The starting design was a 71-residue minibinder against an ABC transporter permease. Its two helices, joined by a short loop, lay along a largely hydrophobic face of the target's helices, with both ends of the binder beside a positively charged patch.

Target sequence: MATKNELEKSKVRKETTAKFFFDMAKLTFAALVLGVAASLLNREIEDEIPSMANYLFAMGFIGTVAFAMIGYRILK

Starting binder: DEDEELLAEIEQMKAEIEAEEKELEALYKKAVKNGLTKSAENEILAKVFKVPKKMFGAASYVLKKFAKLES

The predicted pose of the binder on its target:
Amino acid sequence: MATKNELEKSKVRKETTAKFFFDMAKLTFAALVLGVAASLLNREIEDEIPSMANYLFAMGFIGTVAFAMIGYRILK
Amino acid sequence: DEDEELLAEIEQMKAEIEAEEKELEALYKKAVKNGLTKSAENEILAKVFKVPKKMFGAASYVLKKFAKLES
């Protein structure tokens, strides 16, 4: 049987770790939006940038969802 | 103890990642104001890949240590 101290440590650990992953999801999304925006900034000069922008958006979206799901699973 | 070390490491890694994102944002804002050079584009793209790499590294570490402490 876990002691009250051990149970409280686990609760704090779960809440803090989940918050970390939610923060990572937010930061991942922000970074990829900036990267996509920067790629599109160069669009009229180099047309090859749209392929990179699509790739960055897809990877950023996947990363954002993955981090959020991990955070959710830790709390559940 | 190990729980306090994990919490401190989380805050440190988050701060490092946030600092990298602030640098990326500054580079983007500079490019918008002054025009996008090839050199500025390369710096921005390097950061765009560096930041996610750091995030995945930190995530892997935190998950591993979290699982160890929960066992």

All structures and effects on binding described here were computed, with none measured in the lab. Each trial made substitutions in the baseline, meaning the best binder up to that point.

## Trial 1: Ala31Tyr + Glu41Lys

Ala31, in the binder's first helix, only grazed target Leu41, while Glu41, in the second, hydrogen-bonded to target Asn42. The pair was predicted to be harmless but no improvement, so the baseline stood. Tyr31 found no lasting contact, and Lys41 gave up the hydrogen bond to brush target Glu44, Ile45 and Glu46. Gains elsewhere, including a salt bridge from binder Asp3 to target Lys9, may have offset that loss.

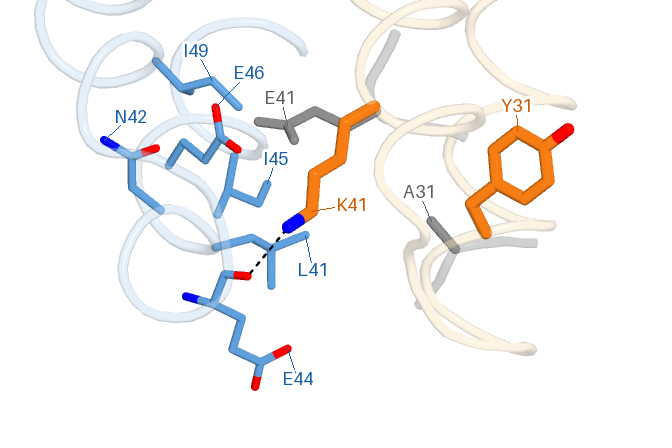
Ala31Tyr + Glu41Lys near target Leu41, Asn42, Glu44, Ile45 and Glu46, with old side chains gray, new ones orange and target residues blue. Throughout, dashed lines are the polar contacts of just the one model drawn; only those that persist from model to model count as bonds in the text.

## Trial 2: Leu69Asp

Near the binder's C-terminus, Leu69 rested against target Arg13 and made a backbone hydrogen bond to it. Aspartate was predicted to be very harmful and was dropped. The variant could not be placed reliably on the target, so no contacts explain the result. Although an acid beside arginine looks attractive, leucine's nonpolar packing and stronger helix preference may have mattered more.

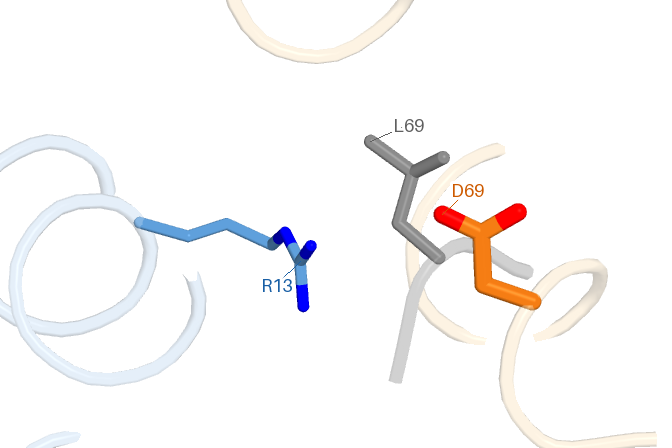
Leu69Asp beside target Arg13, with the variant overlaid on the baseline's pose.

## Trial 3: Leu7Phe + Met55Ile

Leu7, in the first helix, touched target Thr16, and Met55, in the second, lay against target Leu27, Thr28 and Phe67. Predicted to be helpful, this combination became the baseline. Phe7 spread across target Val12, Arg13 and Thr16, while Ile55 met target Met24, Leu27 and Phe67. The broad ring plausibly covered more of the target helix, and isoleucine kept its site hydrophobic, but neither substitution was tested alone.

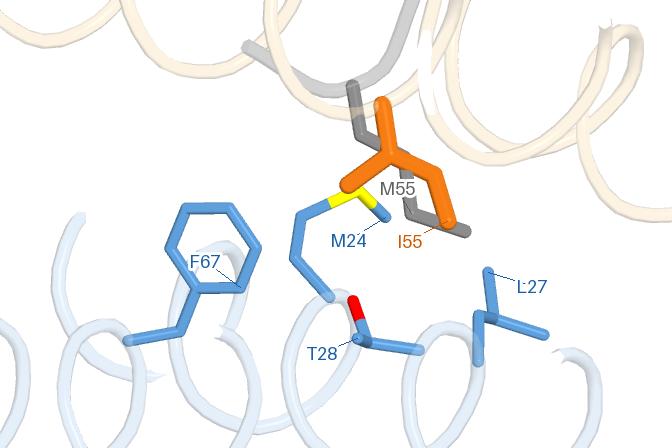
Met55Ile among target Met24, Leu27, Thr28 and Phe67.

## Trial 4: Ala46Asn

Ala46, in the second helix, had no stable contact with the target. The substitution was predicted to be neutral and was not kept. Asparagine found no partner either, which probably explains why the added polarity made no difference.

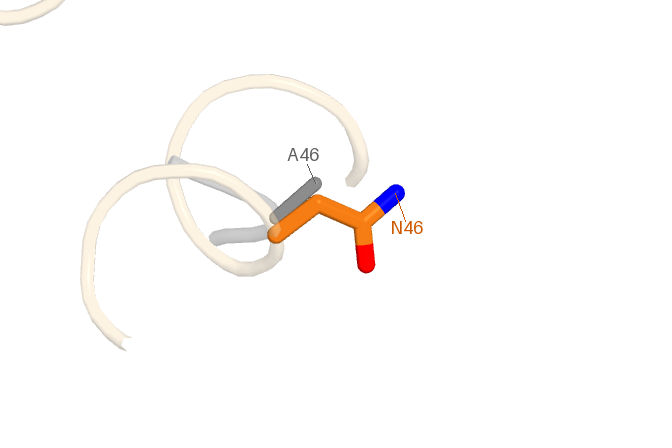
Ala46Asn, with no target residue near enough to draw.

## Trial 5: Phe49Ile

In this baseline, Phe49 of the second helix leaned on target Met52. Isoleucine was predicted to be harmless, and the baseline stayed as it was. The smaller side chain held no consistent target contact, suggesting that the interaction with Met52 contributed little.

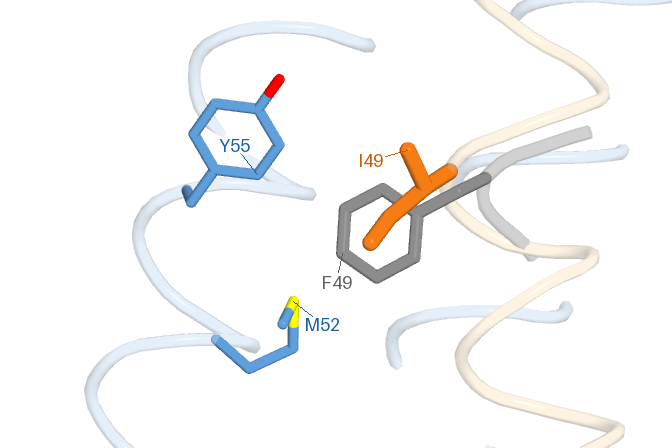
Phe49Ile near target Met52 and Tyr55.

## Trial 6: Lys14Thr + Val51Trp

Lys14, in the first helix, formed a salt bridge with target Asp23, though it also sat near the like-charged target Lys19. Val51, in the second, just reached target Ala31. Together the substitutions were predicted to be strongly harmful, and both were discarded.

Thr14 lost the salt bridge, and Trp51 pressed against target Leu27 and Ala31. The binder shifted, gaining packing around target Phe20 but losing contacts with target Val12 and Ala37. The missing charge pair, the tryptophan's bulk or both could have been responsible.

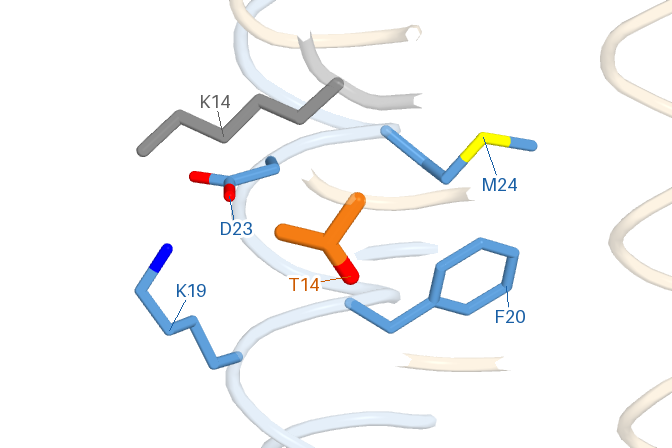
Lys14Thr beside target Lys19, Phe20, Asp23 and Met24.

## Trial 7: Asp3Gly + Phe7Met

Early in the first helix, Asp3 made a salt bridge to target Arg13, and Phe7 covered target Val12, Arg13 and Thr16. Replacing them was predicted to be harmful, so both stayed. Gly3 scarcely reached Arg13, and Met7 retained only Thr16. Binder Leu69 and Glu70 also lost their hydrogen bonds to the target, suggesting that the two ends of the binder supported each other around this arginine.

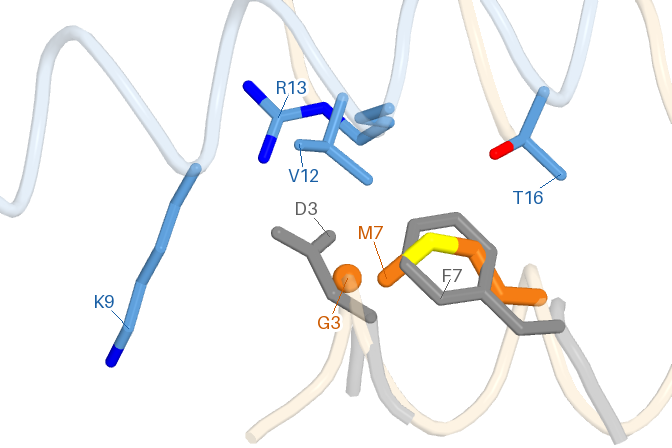
Asp3Gly + Phe7Met alongside target Lys9, Val12, Arg13 and Thr16.

## Trial 8: Glu21Asn + Leu69Tyr

Glu21, midway along the first helix, touched target Leu27 and hydrogen-bonded to the backbone of target Ala31. Binder Leu69 held target Arg13. This variant was predicted to be harmful and was set aside. The shorter Asn21 bonded to the backbone of target Leu27 instead, while Tyr69 lay against Arg13 without the backbone hydrogen bond. Taken with Leu69Asp, this hinted that leucine suited position 69, although Asn21 may have shared the blame.

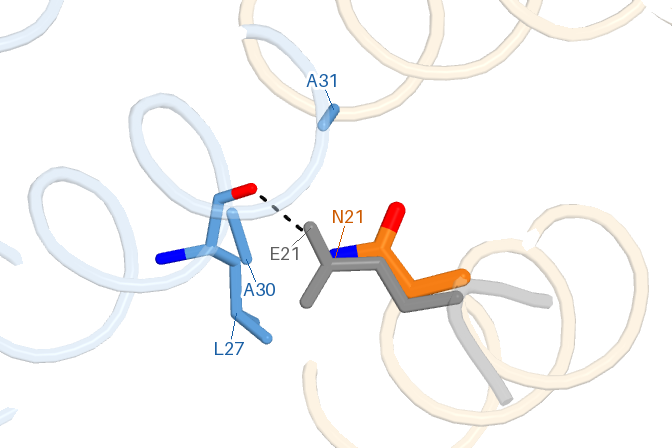
Glu21Asn near target Leu27, Ala30 and Ala31.

## Trial 9: Pro52Ile

Pro52 sat within the second helix and made no persistent target contact. Isoleucine here was predicted to be helpful and was carried into the baseline. It packed against target Thr28, and binder Glu41 gained a hydrogen bond to target Ser39, though some packing elsewhere was lost. Proline lacks the amide hydrogen that a helix uses for backbone bonding, so the benefit may have come from a more regular helix as well as the new contact.

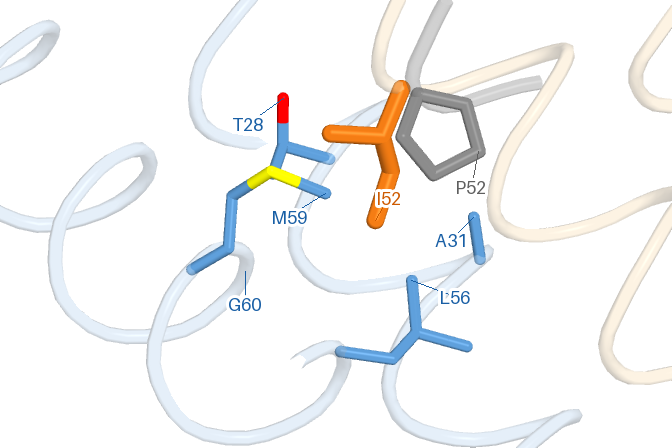
Pro52Ile with target Thr28, Ala31, Leu56, Met59 and Gly60.

## Trial 10: Val62Arg

Val62, late in the second helix, contacted target Phe20. The prediction for arginine was harmful, and valine remained. Arg62 reached both Phe20 and Phe21 of the target, but target Arg13 lost its packing with binder Phe7 and Phe66 and its hydrogen bond to binder Leu69. A long, charged side chain on this aromatic patch may have disturbed the neighboring cluster.

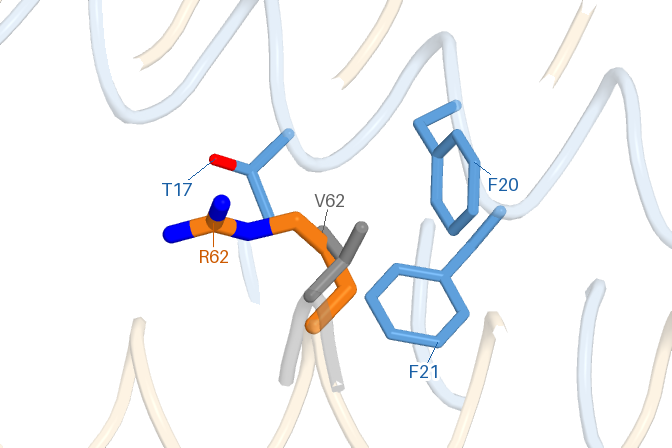
Val62Arg beside target Thr17, Phe20 and Phe21.

## Trial 11: Lys38Arg + Phe56Ile

At the start of the second helix, Lys38 paired with target Glu48. Farther along, Phe56 lay across target Met59, Gly63 and Phe67. The double substitution was predicted to be harmful and went no further. Arg38 formed a salt bridge with target Glu46 instead, while Ile56 only skimmed Phe67. Lost aromatic packing seemed the likelier cause, since glycine leaves a hollow that a ring can fill, but the two effects were not separated.

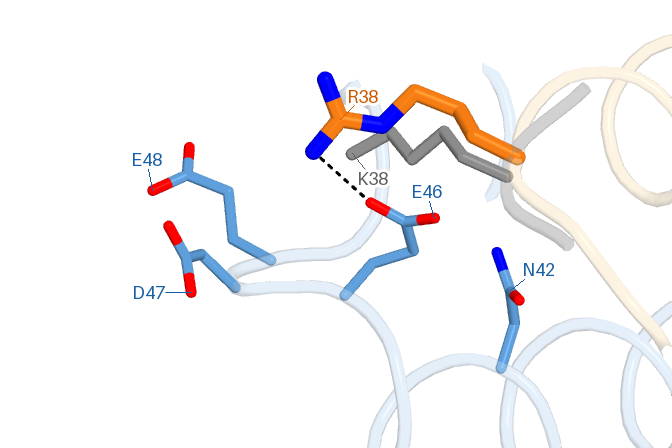
Lys38Arg near target Asn42, Glu46, Asp47 and Glu48.

## Trial 12: Tyr28Phe

Tyr28, in the first helix, rested on target Leu34, Ala37 and Ala38. Removing its hydroxyl was predicted to be harmless, with no gain to carry forward. Phe28 kept the same partners, so the ring probably did the work on this nonpolar surface.

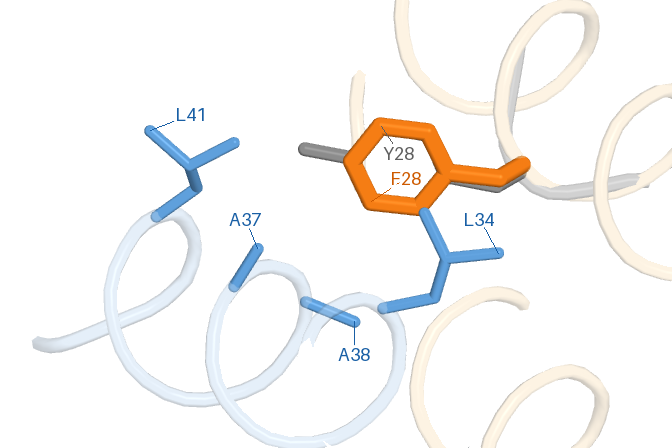
Tyr28Phe with target Leu34, Ala37, Ala38 and Leu41.

## Trial 13: Val62Ile + Leu63Phe

These second-helix neighbors touched target Phe20 and Phe21, respectively. Enlarging both was predicted to be neutral, leaving the baseline unchanged. Each kept its partner, and Phe63 also reached target Ile70. The smaller hydrophobic residues apparently served this patch well enough.

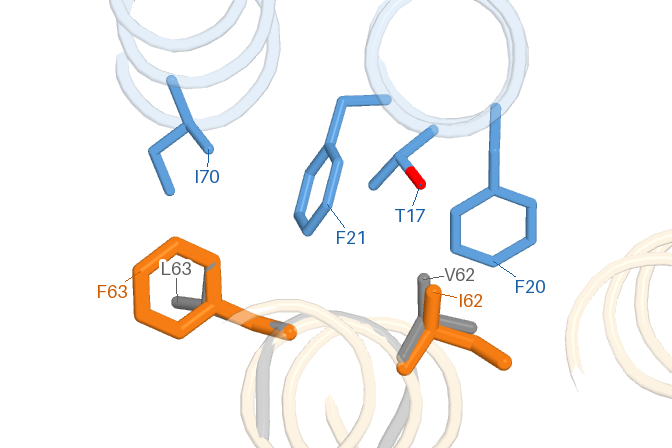
Val62Ile + Leu63Phe near target Thr17, Phe20, Phe21 and Ile70.

## Trial 14: Leu36Phe

Leu36, in the binder's connecting loop, sat against target Leu41. Phenylalanine, predicted to be harmless but no better, was not adopted. It added target Ala38 as a partner while binder Glu41 lost its packing against target Ser39, perhaps an even trade.

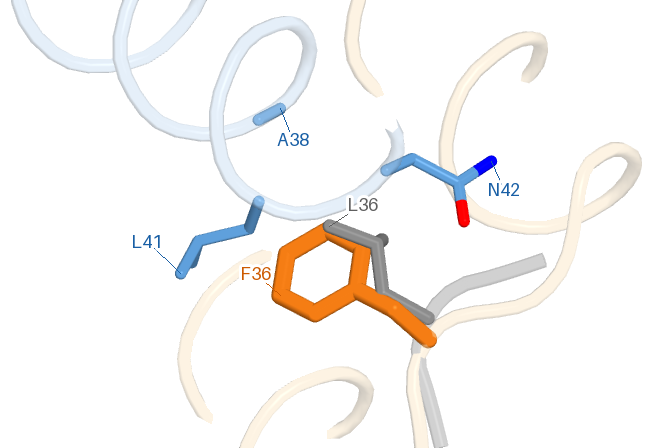
Leu36Phe beside target Ala38, Leu41 and Asn42.

## Trial 15: Val62Ala

This substitution trimmed the second-helix valine that touched target Phe20. It was predicted to be harmless, and the baseline was retained. Ala62 still reached Phe20, and binder Lys14 gained packing against target Asp23 and Met24. With alanine and isoleucine both tolerated, arginine's problem was probably its charge or much greater length.

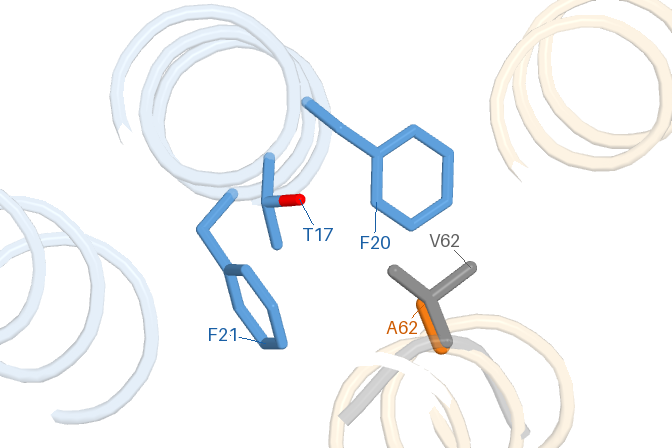
Val62Ala near target Thr17, Phe20 and Phe21.

## Trial 16: Ile17Glu + Glu70Leu

Ile17, in the first helix, packed against target Met24 and Leu27. Near the C-terminus, Glu70 hydrogen-bonded to target Ser10, lay against target Arg13 and Lys14, and formed a salt bridge with that arginine. The exchange was predicted to be harmful and was rejected. Glu17 kept only Met24, Leu70 had no stable partner, and binder Leu69 lost its backbone hydrogen bond. Either mismatch could have mattered, since one put a charge on a greasy surface and the other removed an acid from a basic patch.

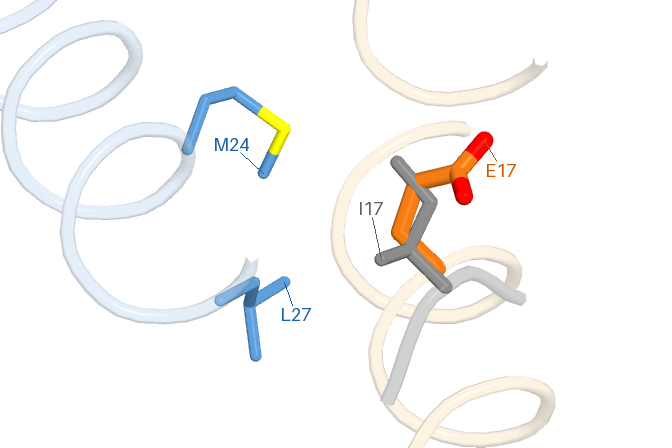
Ile17Glu beside target Met24 and Leu27.

## The final design and what the target favored

The best design was Leu7Phe + Pro52Ile + Met55Ile, which was predicted to bind far better than the starting design.

Final binder: DEDEELFAEIEQMKAEIEAEEKELEALYKKAVKNGLTKSAENEILAKVFKVIKKIFGAASYVLKKFAKLES

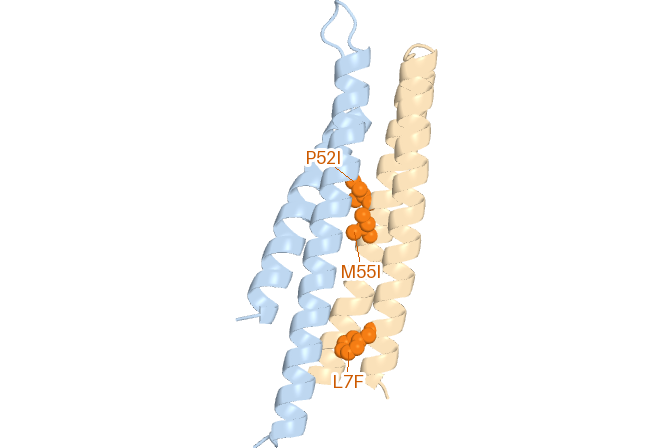
The final complex, with the target pale blue, the binder pale orange and the substituted side chains as orange spheres.

The predictions favored a long hydrophobic face on the binder. Ile17, Ile52 and Ile55 covered the target's Met24, Leu27 and Thr28, while binder Leu45, Val48 and Phe49 gathered around target Leu56. Aromatic rings appeared to suit binder positions 7, 28 and 56, and a small or medium nonpolar residue sufficed at 62. Around target Arg13, the favored arrangement combined acids at binder positions 3 and 70 with packing from Phe7, Phe66 and Leu69. Binder Lys14 and Lys38 supplied positive partners for target Asp23 and Glu48. Several of these preferences rested on paired substitutions or modelled contacts alone.

The predictions argued against proline at binder position 52, arginine at 62 and aspartate at 69, and more generally against loosening the cluster around target Arg13. Tryptophan at binder position 51 and glutamate at 17 remained suspect, while extra bulk at 36 or 63 brought no evident gain.